The target is Protein FAM136A from Cicadellinae.

Target sequence: MEGYKRDEIQNAYEKQVNYIDKMYLRDIKKDMFECSAKCCENKTASVEEVNYCVDKCSAKYQEAHNYCINEFKNYQHRLQRCVSECNDAAKDRLGAQTSNAEVEAASKMFEDCARICIDKHVDLLPQFAKNVQEVLRQKMATNKVKPG

Starting binder sequence: DLMIAAMVFFAKMEFFDKLGDLLEENKDESIEELIEKIKELLEEVLEENSDVIPEEEQEEIKEELEELLQDEEYLSEIETAAKTGFFIFIIVKL

Predicted starting complex, target first:
């Protein structure tokens, strides 16, 4: 039983995901559906031509969504690595004939180390999310400019 | 879906946190008994999150656990963790 609270990082993480969706991804998704609906109105196109049209409408949303997925996965992997290092450090303190007191001390060291990892990543989350938003804003601005 | 990916990530964290408790409480169980309890734990966690995690993602998580539970090296780590009371924070890699 550990003393740190998973709910705090989960709540903060979900808040950022919801905000990015509401402010950026949802509008791009709406544009994708409107574009797709227009593809389906073409009664002279073949099935293959309509499917190609719909696929093209999805490209901008897929790009933005995949960017977000990959960035949040990178954040998750950083947290996982941090906790894994705590585990390795705690295991290094255990020998072949380790007493119960030494096991308990190593377990406490792990818990303290993991708490620091979680607190650090909670602190990083606002700046991490801000960086994601900046890239999304740049993608949205680029998509609205059409040369020629 | 970005929110679904978040829910899966946190369900996996919940599972591994509870796995630590399970192993600590069952130090004397055989590996075969531990495997069964571990599978039941995952089912419980997925059921608690079934309204936010689609069935397709739930089945993928179950398949990942099944693969891990057939890995002799992973089972050896689980058995060691149960006997020592010392746990690896093991997140199933995507």
């Amino acid at each position: 039983m550990e003393g740190y609270k998973r709910d705090e990082i989960q709540n903060a993480y979900e808040k950022q995901v919801n905000y990015i969706d509401k402010m950026y991804l949802r509008d791009i998704k709406k544009d994708m559906f409107e574009c797709s609906a227009k593809c389906c109105e073409n009664k002279t196109a073949s099935v293959e031509e309509v499917n190609y049209c719909v696929d093209k409408c999805s490209a901008k949303y897929q790009e933005a969504h995949n960017y977000c997925i990959n960035e949040f996965k990178n954040y998750q992997h950083r947290l996982q690595r941090c906790v894994s290092e705590c585990n390795d450090a705690a295991k290094d303190r255990l020998g072949a004939q380790t007493s119960n007191a030494e096991v308990e001390a190593a377990s406490k060291m792990f818990e303290d180390c993991a708490r620091i990892c979680i607190d650090k990543h909670v602190d990083l989350l606002p700046q991490f999310a801000k960086n994601v938003q900046e890239v999304l804003r740049q993608k949205m601005a680029t998509n609205k400019v059409k040369p020629g | 879906d970005l929110m679904i990916a978040a829910m899966v990530f946190f369900a996996k964290m919940e599972f591994f946190d509870k796995l630590g408790d399970l192993l600590e409480e069952n130090k004397d169980e055989s590996i075969e008994e531990l495997i069964e309890k571990i599978k039941e734990l995952l089912e419980e966690v997925l059921e608690e999150n079934s309204d936010v995690i689609p069935e397709e993602e739930q089945e993928e998580i179950k398949e990942e656990l099944e693969e891990l539970l057939q890995d002799e090296e992973y089972l050896s780590e689980i058995e060691t963790a149960a006997k020592t009371g010392f746990f690896i924070f093991i997140i199933v890699k995507l």

All structures and binding changes here were computed, not measured, and reflect how a model judged each variant's interface.

The first step was M3R/F86W/I91E. The binder's first-helix Met3 had rested on target Val17, its loop residue Phe86 on target Ala90, Lys91, Leu94 and Ser107, and its Ile91 on target Gln80. Introduced into the starting design, these substitutions produced a large loss in predicted binding. No reliable pose emerged. Charging two hydrophobic contact residues may have been costly, as may the bulkier ring, but their effects could not be separated.

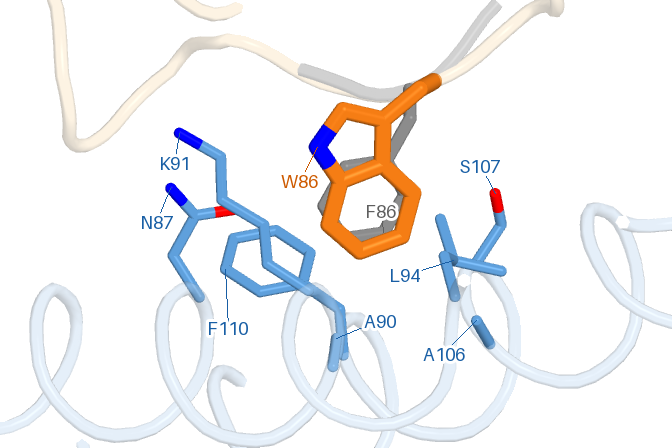
F86W near target Ala90, Lys91, Leu94 and Ser107, with the old side chain gray, the new one orange and target residues blue. These views use one predicted model apiece and draw its polar contacts as dashes; a bond that most other predictions lack is treated as absent in the text.

Next came L2E/A6E/F10W, all in the first helix. Binder Leu2 had nestled against target Val17, Cys68, Ile69 and Phe72, with a backbone hydrogen bond to His65. Binder Ala6 had met target Tyr13, and binder Phe10 had covered target Ile9, Gln10 and Tyr13. With these changes, modelled binding suffered badly. The binder could not be placed with confidence, perhaps because carboxylates are expensive to bury against nonpolar surfaces.

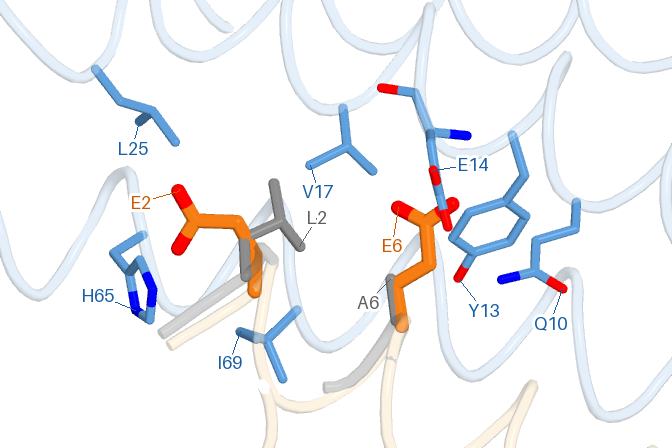
L2E/A6E laid onto the earlier pose, near target Tyr13, Val17 and Ile69.

L2K/F9L/F10L revisited binder Leu2 and Phe10 and added Phe9, which had leaned on target Gln76. When it was tried, binding dropped steeply, per the model. The pose was again uncertain. A charge at a greasy site and the removal of two aromatic rings were both plausible causes.

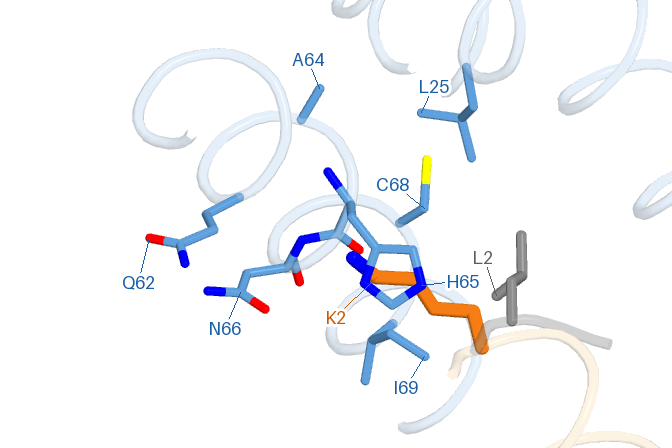
L2K laid onto the earlier pose, near target Leu25, His65, Cys68 and Ile69.

The following step made F10L alone, replacing the ring that lay across target Ile9, Gln10 and Tyr13. In the starting design, it produced a large loss in computed binding and left no dependable pose. A single substitution assigns responsibility: the design relied on Phe10, probably because leucine could not reproduce its broad, flat packing surface.

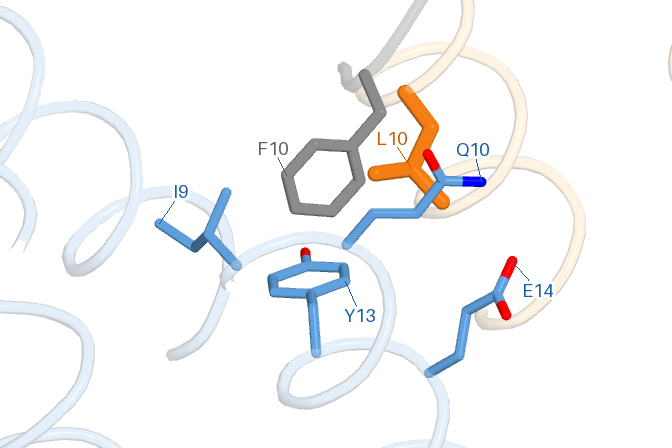
F10L beside target Ile9, Gln10, Tyr13 and Glu14.

F9Q/E14K/F86Y altered binder Phe9, on target Gln76, binder Glu14, on target Arg6, and binder Phe86, on the patch around target Leu94. For this combination, predicted binding suffered severely. With no trustworthy pose, any explanation was tentative, though lysine would have brought a like charge toward the target's arginine.

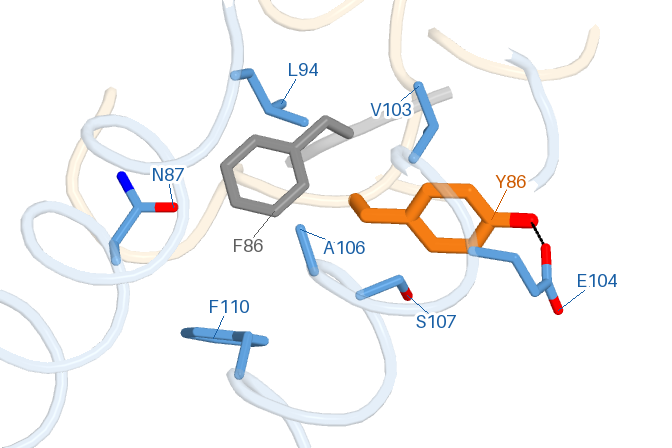
F86Y among target Asn87, Leu94, Ala106, Ser107 and Phe110.

F10H/M13F/F86Y changed binder Phe10 and Phe86 again, along with Met13, which had lain along target Arg6. Once these were tried, modelled binding fell sharply. The model settled on no clear arrangement. Histidine's smaller, more polar ring may have been a poor replacement for Phe10, although the other substitutions could have contributed.

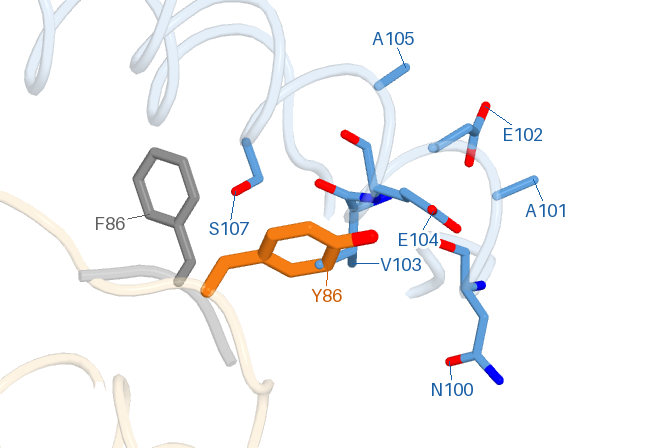
F86Y laid onto the earlier pose, near target Val103, Glu104 and Ser107.

L2Y/E14N/F87W replaced binder Leu2 in its hydrophobic cluster, binder Glu14 beside target Arg6, and binder Phe87, a loop residue grazing target Asn87. Together they produced a large loss in expected binding. No convincing pose was found. Crowding at position 2 or the missing negative charge near target Arg6 might have mattered.

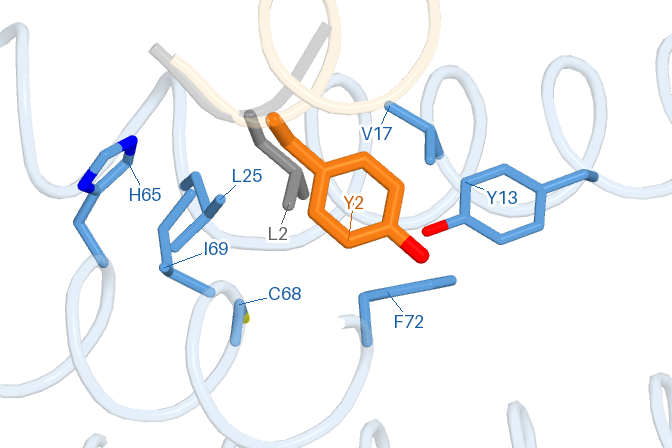
L2Y laid onto the earlier pose, near target Val17, Cys68, Ile69 and Phe72.

The starting design then received E24K. Binder Glu24, farther along the first helix, had made no lasting contact with the target. With this charge reversal, predicted binding improved, and the variant became the best design so far. Lys24 had no persistent partner either, so contacts did not explain the gain. A longer-range electrostatic effect was one possibility.

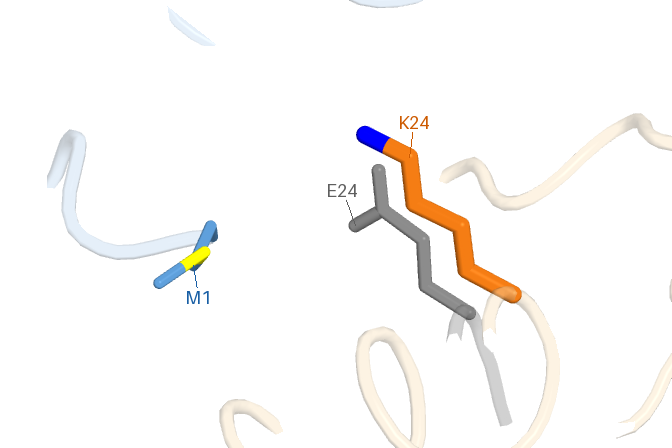
E24K shown with target Met1.

I88V shortened a binder loop residue that had rested on target Phe110. When it was tried, binding held steady, per the model, and the substitution was not kept. Val88 lay against target Asn87 instead, suggesting that the loop could trade one contact for another at little cost.

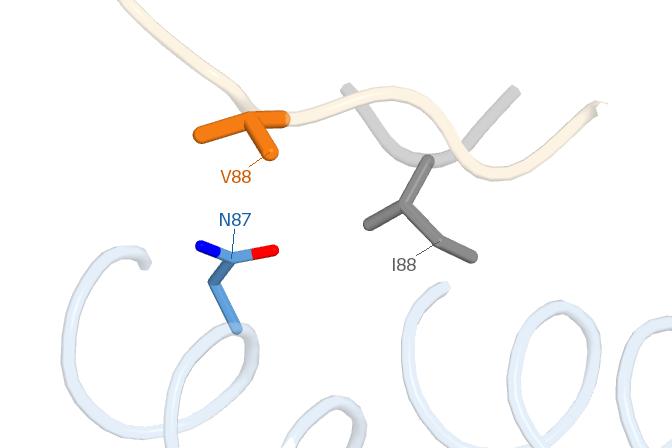
I88V beside target Asn87, with the old binder laid onto the new pose.

L2F/M7I/F10L combined changes at binder Leu2 and Phe10 with one at Met7, which had touched target Glu14. Introduced into the best design so far, it produced a large loss in predicted binding. Phe2 kept leucine's partners and also reached target Ile20 and Leu25, but Ile7 had no stable contact, and Leu10 slid from target Ile9 toward Glu14. Neighboring contacts shifted too. Given the earlier result for F10L, that substitution was the leading suspect, and any benefit from Phe2 was hidden.

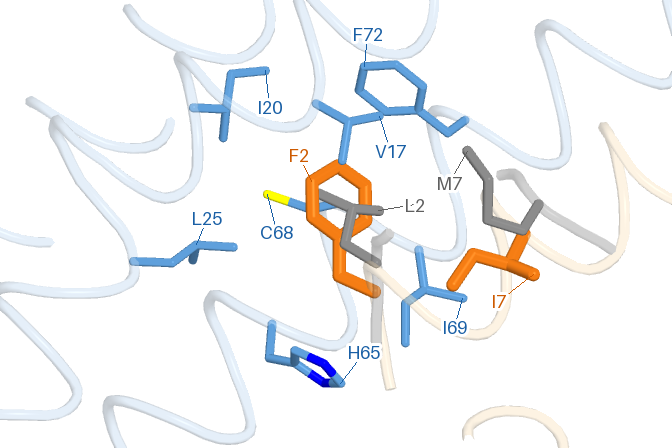
L2F/M7I with target Val17, Ile20, Leu25, Ile69 and Phe72.

The next step was M7R/T84S/F86I. Binder Met7 had lain against target Glu14, binder Thr84 in the fourth helix had brushed target Val103, and binder Phe86 had contacted target Ala90, Lys91 and Leu94. Here modelled binding improved, and all three substitutions were carried forward. Arg7 formed a salt bridge with target Glu14, Ser84 still only brushed Val103, and Ile86 retained just Leu94. Giving an acidic residue a positive partner was the likeliest benefit, though no variant isolated it.

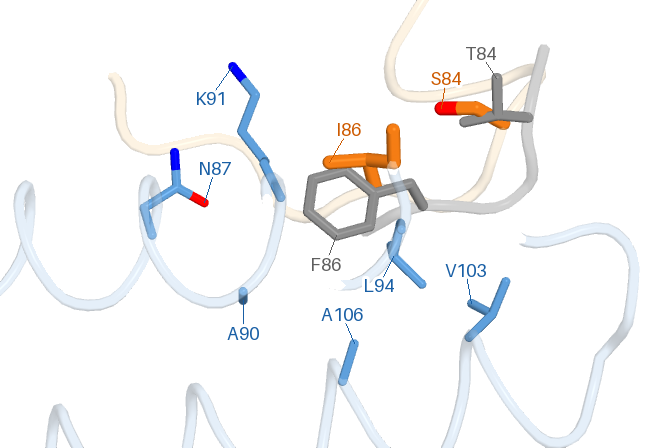
T84S/F86I near target Ala90, Lys91, Leu94 and Val103.

R7G/F9W/G85A replaced the salt-bridging binder Arg7, binder Phe9, now against target Gln76, Leu79 and Gln80, and binder Gly85, which skimmed target Val103. On trying it, the model predicted a drop in binding. Gly7 offered no steady contact, Trp9 gained target Tyr13 and Tyr75 but gave up Gln80, and Ala85 remained peripheral. Losing the ion pair, and placing flexible glycine within a helix, may have outweighed the new packing.

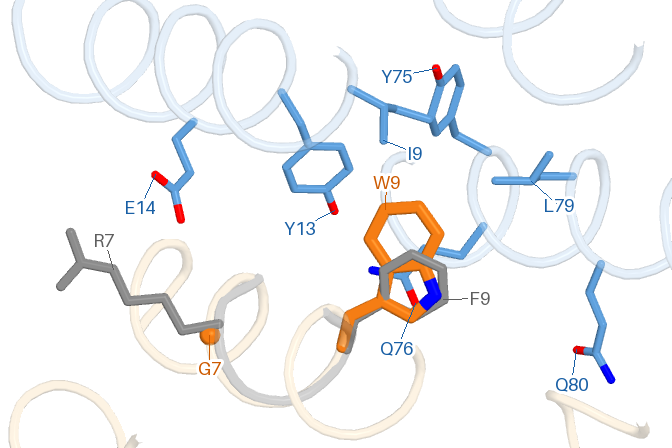
R7G/F9W near target Tyr13, Glu14, Tyr75, Gln76 and Leu79.

M3S/F10Y/K24E changed binder Met3, on target Glu14 and Val17, binder Phe10, on its usual patch, and binder Lys24, now lightly touching target Ser107 and Glu111. In the best design so far, it produced a large loss in computed binding. No credible pose remained. Undoing the favorable E24K probably contributed, while the small serine and the added hydroxyl at position 10 may have disturbed packing.

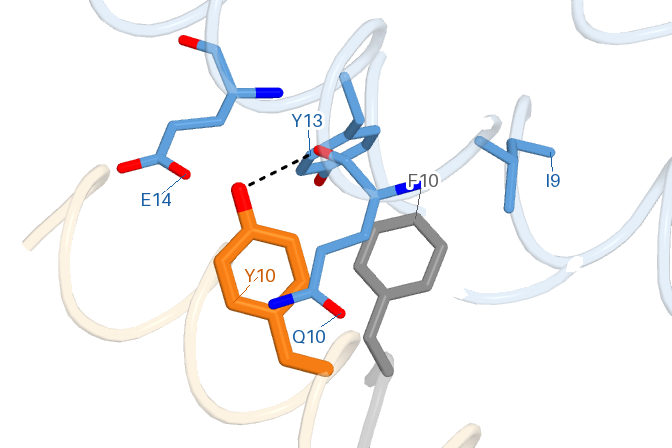
F10Y beside target Ile9, Gln10, Tyr13 and Glu14.

D1V/M3K/F10W altered binder Asp1, at the fringe of target His65 and Ile69, along with the same Met3 and Phe10. With this set, predicted binding suffered heavily. Val1 settled on target His65, and Trp10 kept phenylalanine's partners while adding target Arg6 and Leu79, but Lys3 lost target Glu14 and scarcely reached Val17. Wider contact did not ensure a better fit: the indole may have been too bulky, or methionine's packing may have been missed.

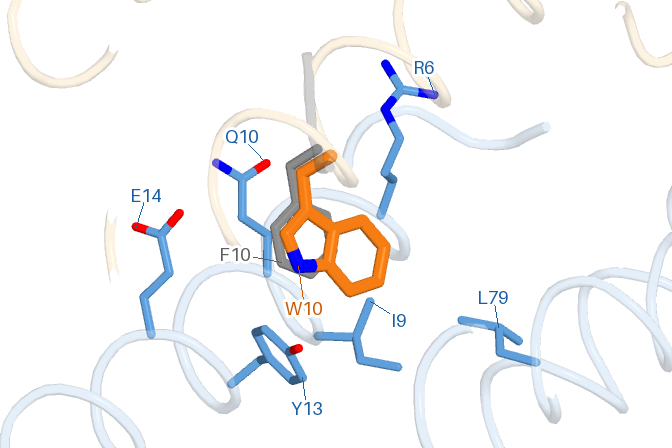
F10W among target Arg6, Ile9, Gln10, Tyr13 and Leu79.

I88F enlarged binder Ile88, which by then only grazed target Asn87. When it was tried, modelled binding held steady, and the best design so far stood. Phe88 made a backbone hydrogen bond to target Asn87, an interaction that needs no particular side chain. As with valine, the position appeared tolerant.

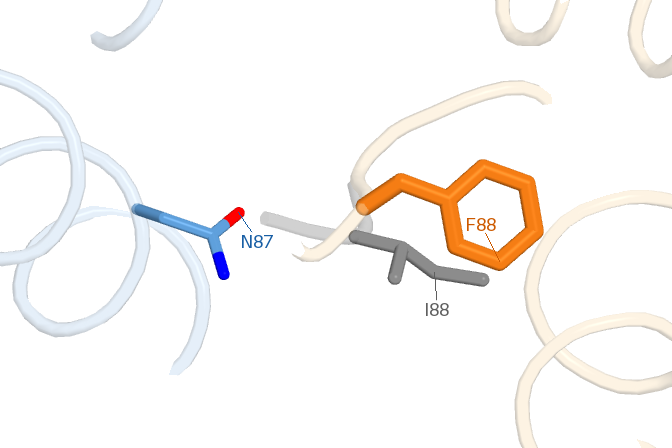
I88F beside target Asn87.

Then came A5M/N49K/I91F. Binder Ala5 had hardly reached target Ile69 and Gln76, binder Asn49 in the second helix had no regular partner, and binder Ile91 had only slight contact with target Gln80. Introduced together, they produced a gain in predicted binding, giving a new best design so far. Met5 extended onto target Ile69, Phe72 and Lys73, Phe91 rested on target Gln80, and Lys49 stayed unpaired. The larger hydrophobic side chains probably filled unused space, though their individual shares were unknown.

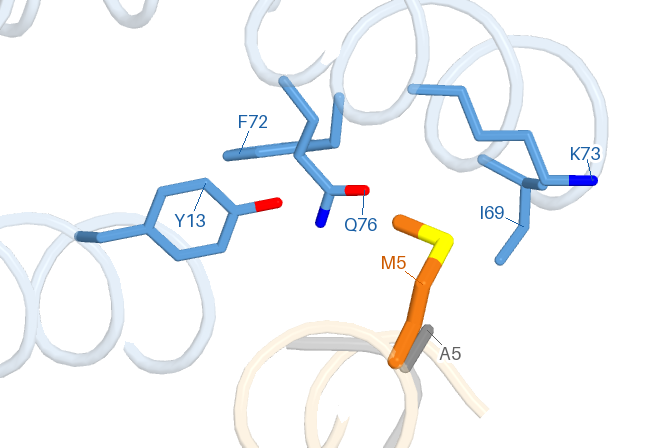
A5M near target Tyr13, Ile69, Phe72, Lys73 and Gln76.

F10L was made alone in this new background, where binder Phe10 still covered target Ile9, Gln10 and Tyr13. For this substitution, computed binding suffered, though less than in the starting design. Leu10 again exchanged target Ile9 for Glu14, binder Met13 lost target Arg6, and binder Phe9 picked up target Tyr13. The accumulated substitutions may have cushioned the loss, but phenylalanine still seemed the better shape.

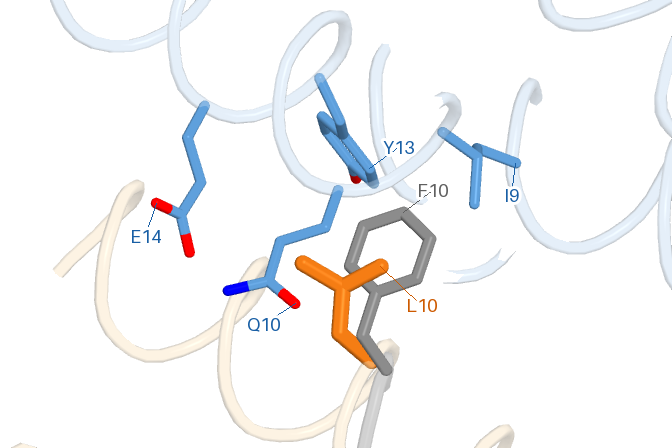
F10L with target Ile9, Gln10, Tyr13 and Glu14.

F87E put an acid in place of binder Phe87, which had lightly touched target Asn87 and Phe110. When it was tried, binding stayed level, per the model, and it was not adopted. Glu87 lay against target Phe110 but close to the like charge of target Glu111. Packing and repulsion may have canceled, or the position may simply have mattered little.

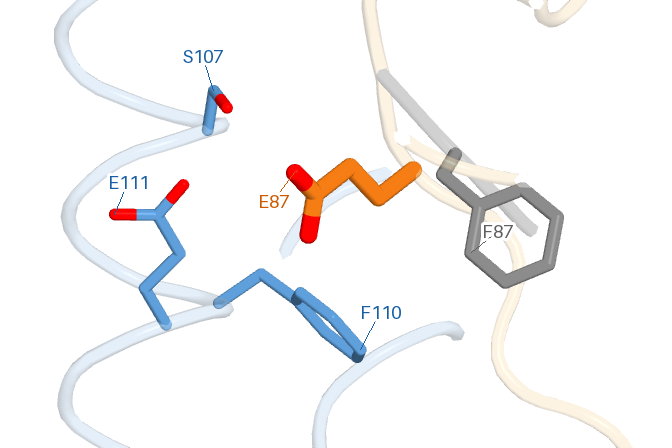
F87E near target Ser107, Phe110 and Glu111.

The best design overall carried A5M/M7R/E24K/N49K/T84S/F86I/I91F. Its predicted binding was far better than the starting design's, and its interface was modelled with confidence.

Final binder sequence: DLMIMARVFFAKMEFFDKLGDLLKENKDESIEELIEKIKELLEEVLEEKSDVIPEEEQEEIKEELEELLQDEEYLSEIETAAKSGIFIFIFVKL

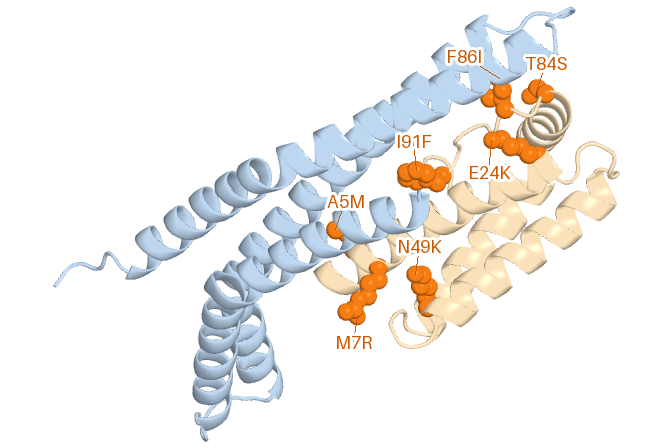
The whole final complex, with the target pale blue, the binder pale orange and side chains that differ from the start as orange spheres.

The predictions favored a binder whose first helix carried most of the interface. The clearest preference was for phenylalanine at binder position 10, over target Ile9, Gln10 and Tyr13. Around it, the favored design kept hydrophobic side chains: Leu2, Met3 and Met5 across the surface formed by target Val17, Cys68, Ile69 and Phe72, a small Ala6 against target Tyr13, and Phe9 on target Gln76, Leu79 and Gln80.

Complementary charges bordered this packing. In the final model, binder Arg7 paired with target Glu14, binder Lys24 with target Glu111, and binder Asp17 with target Arg6, which binder Met13 and Glu14 also flanked. The loop added nonpolar contacts, with binder Ile86 on target Leu94, Ala106 and Ser107, and binder Phe91 and Val92 on target Gln80. Binder positions 87 and 88 tolerated the changes tried singly.

The predictions argued against leucine at binder position 10 and glutamate at 24. Less certainly, because these came only in combinations, they also disfavored other rings at position 10, charged or polar residues at 2, 3, 6 and 9, and giving up the charge at 7 or 14.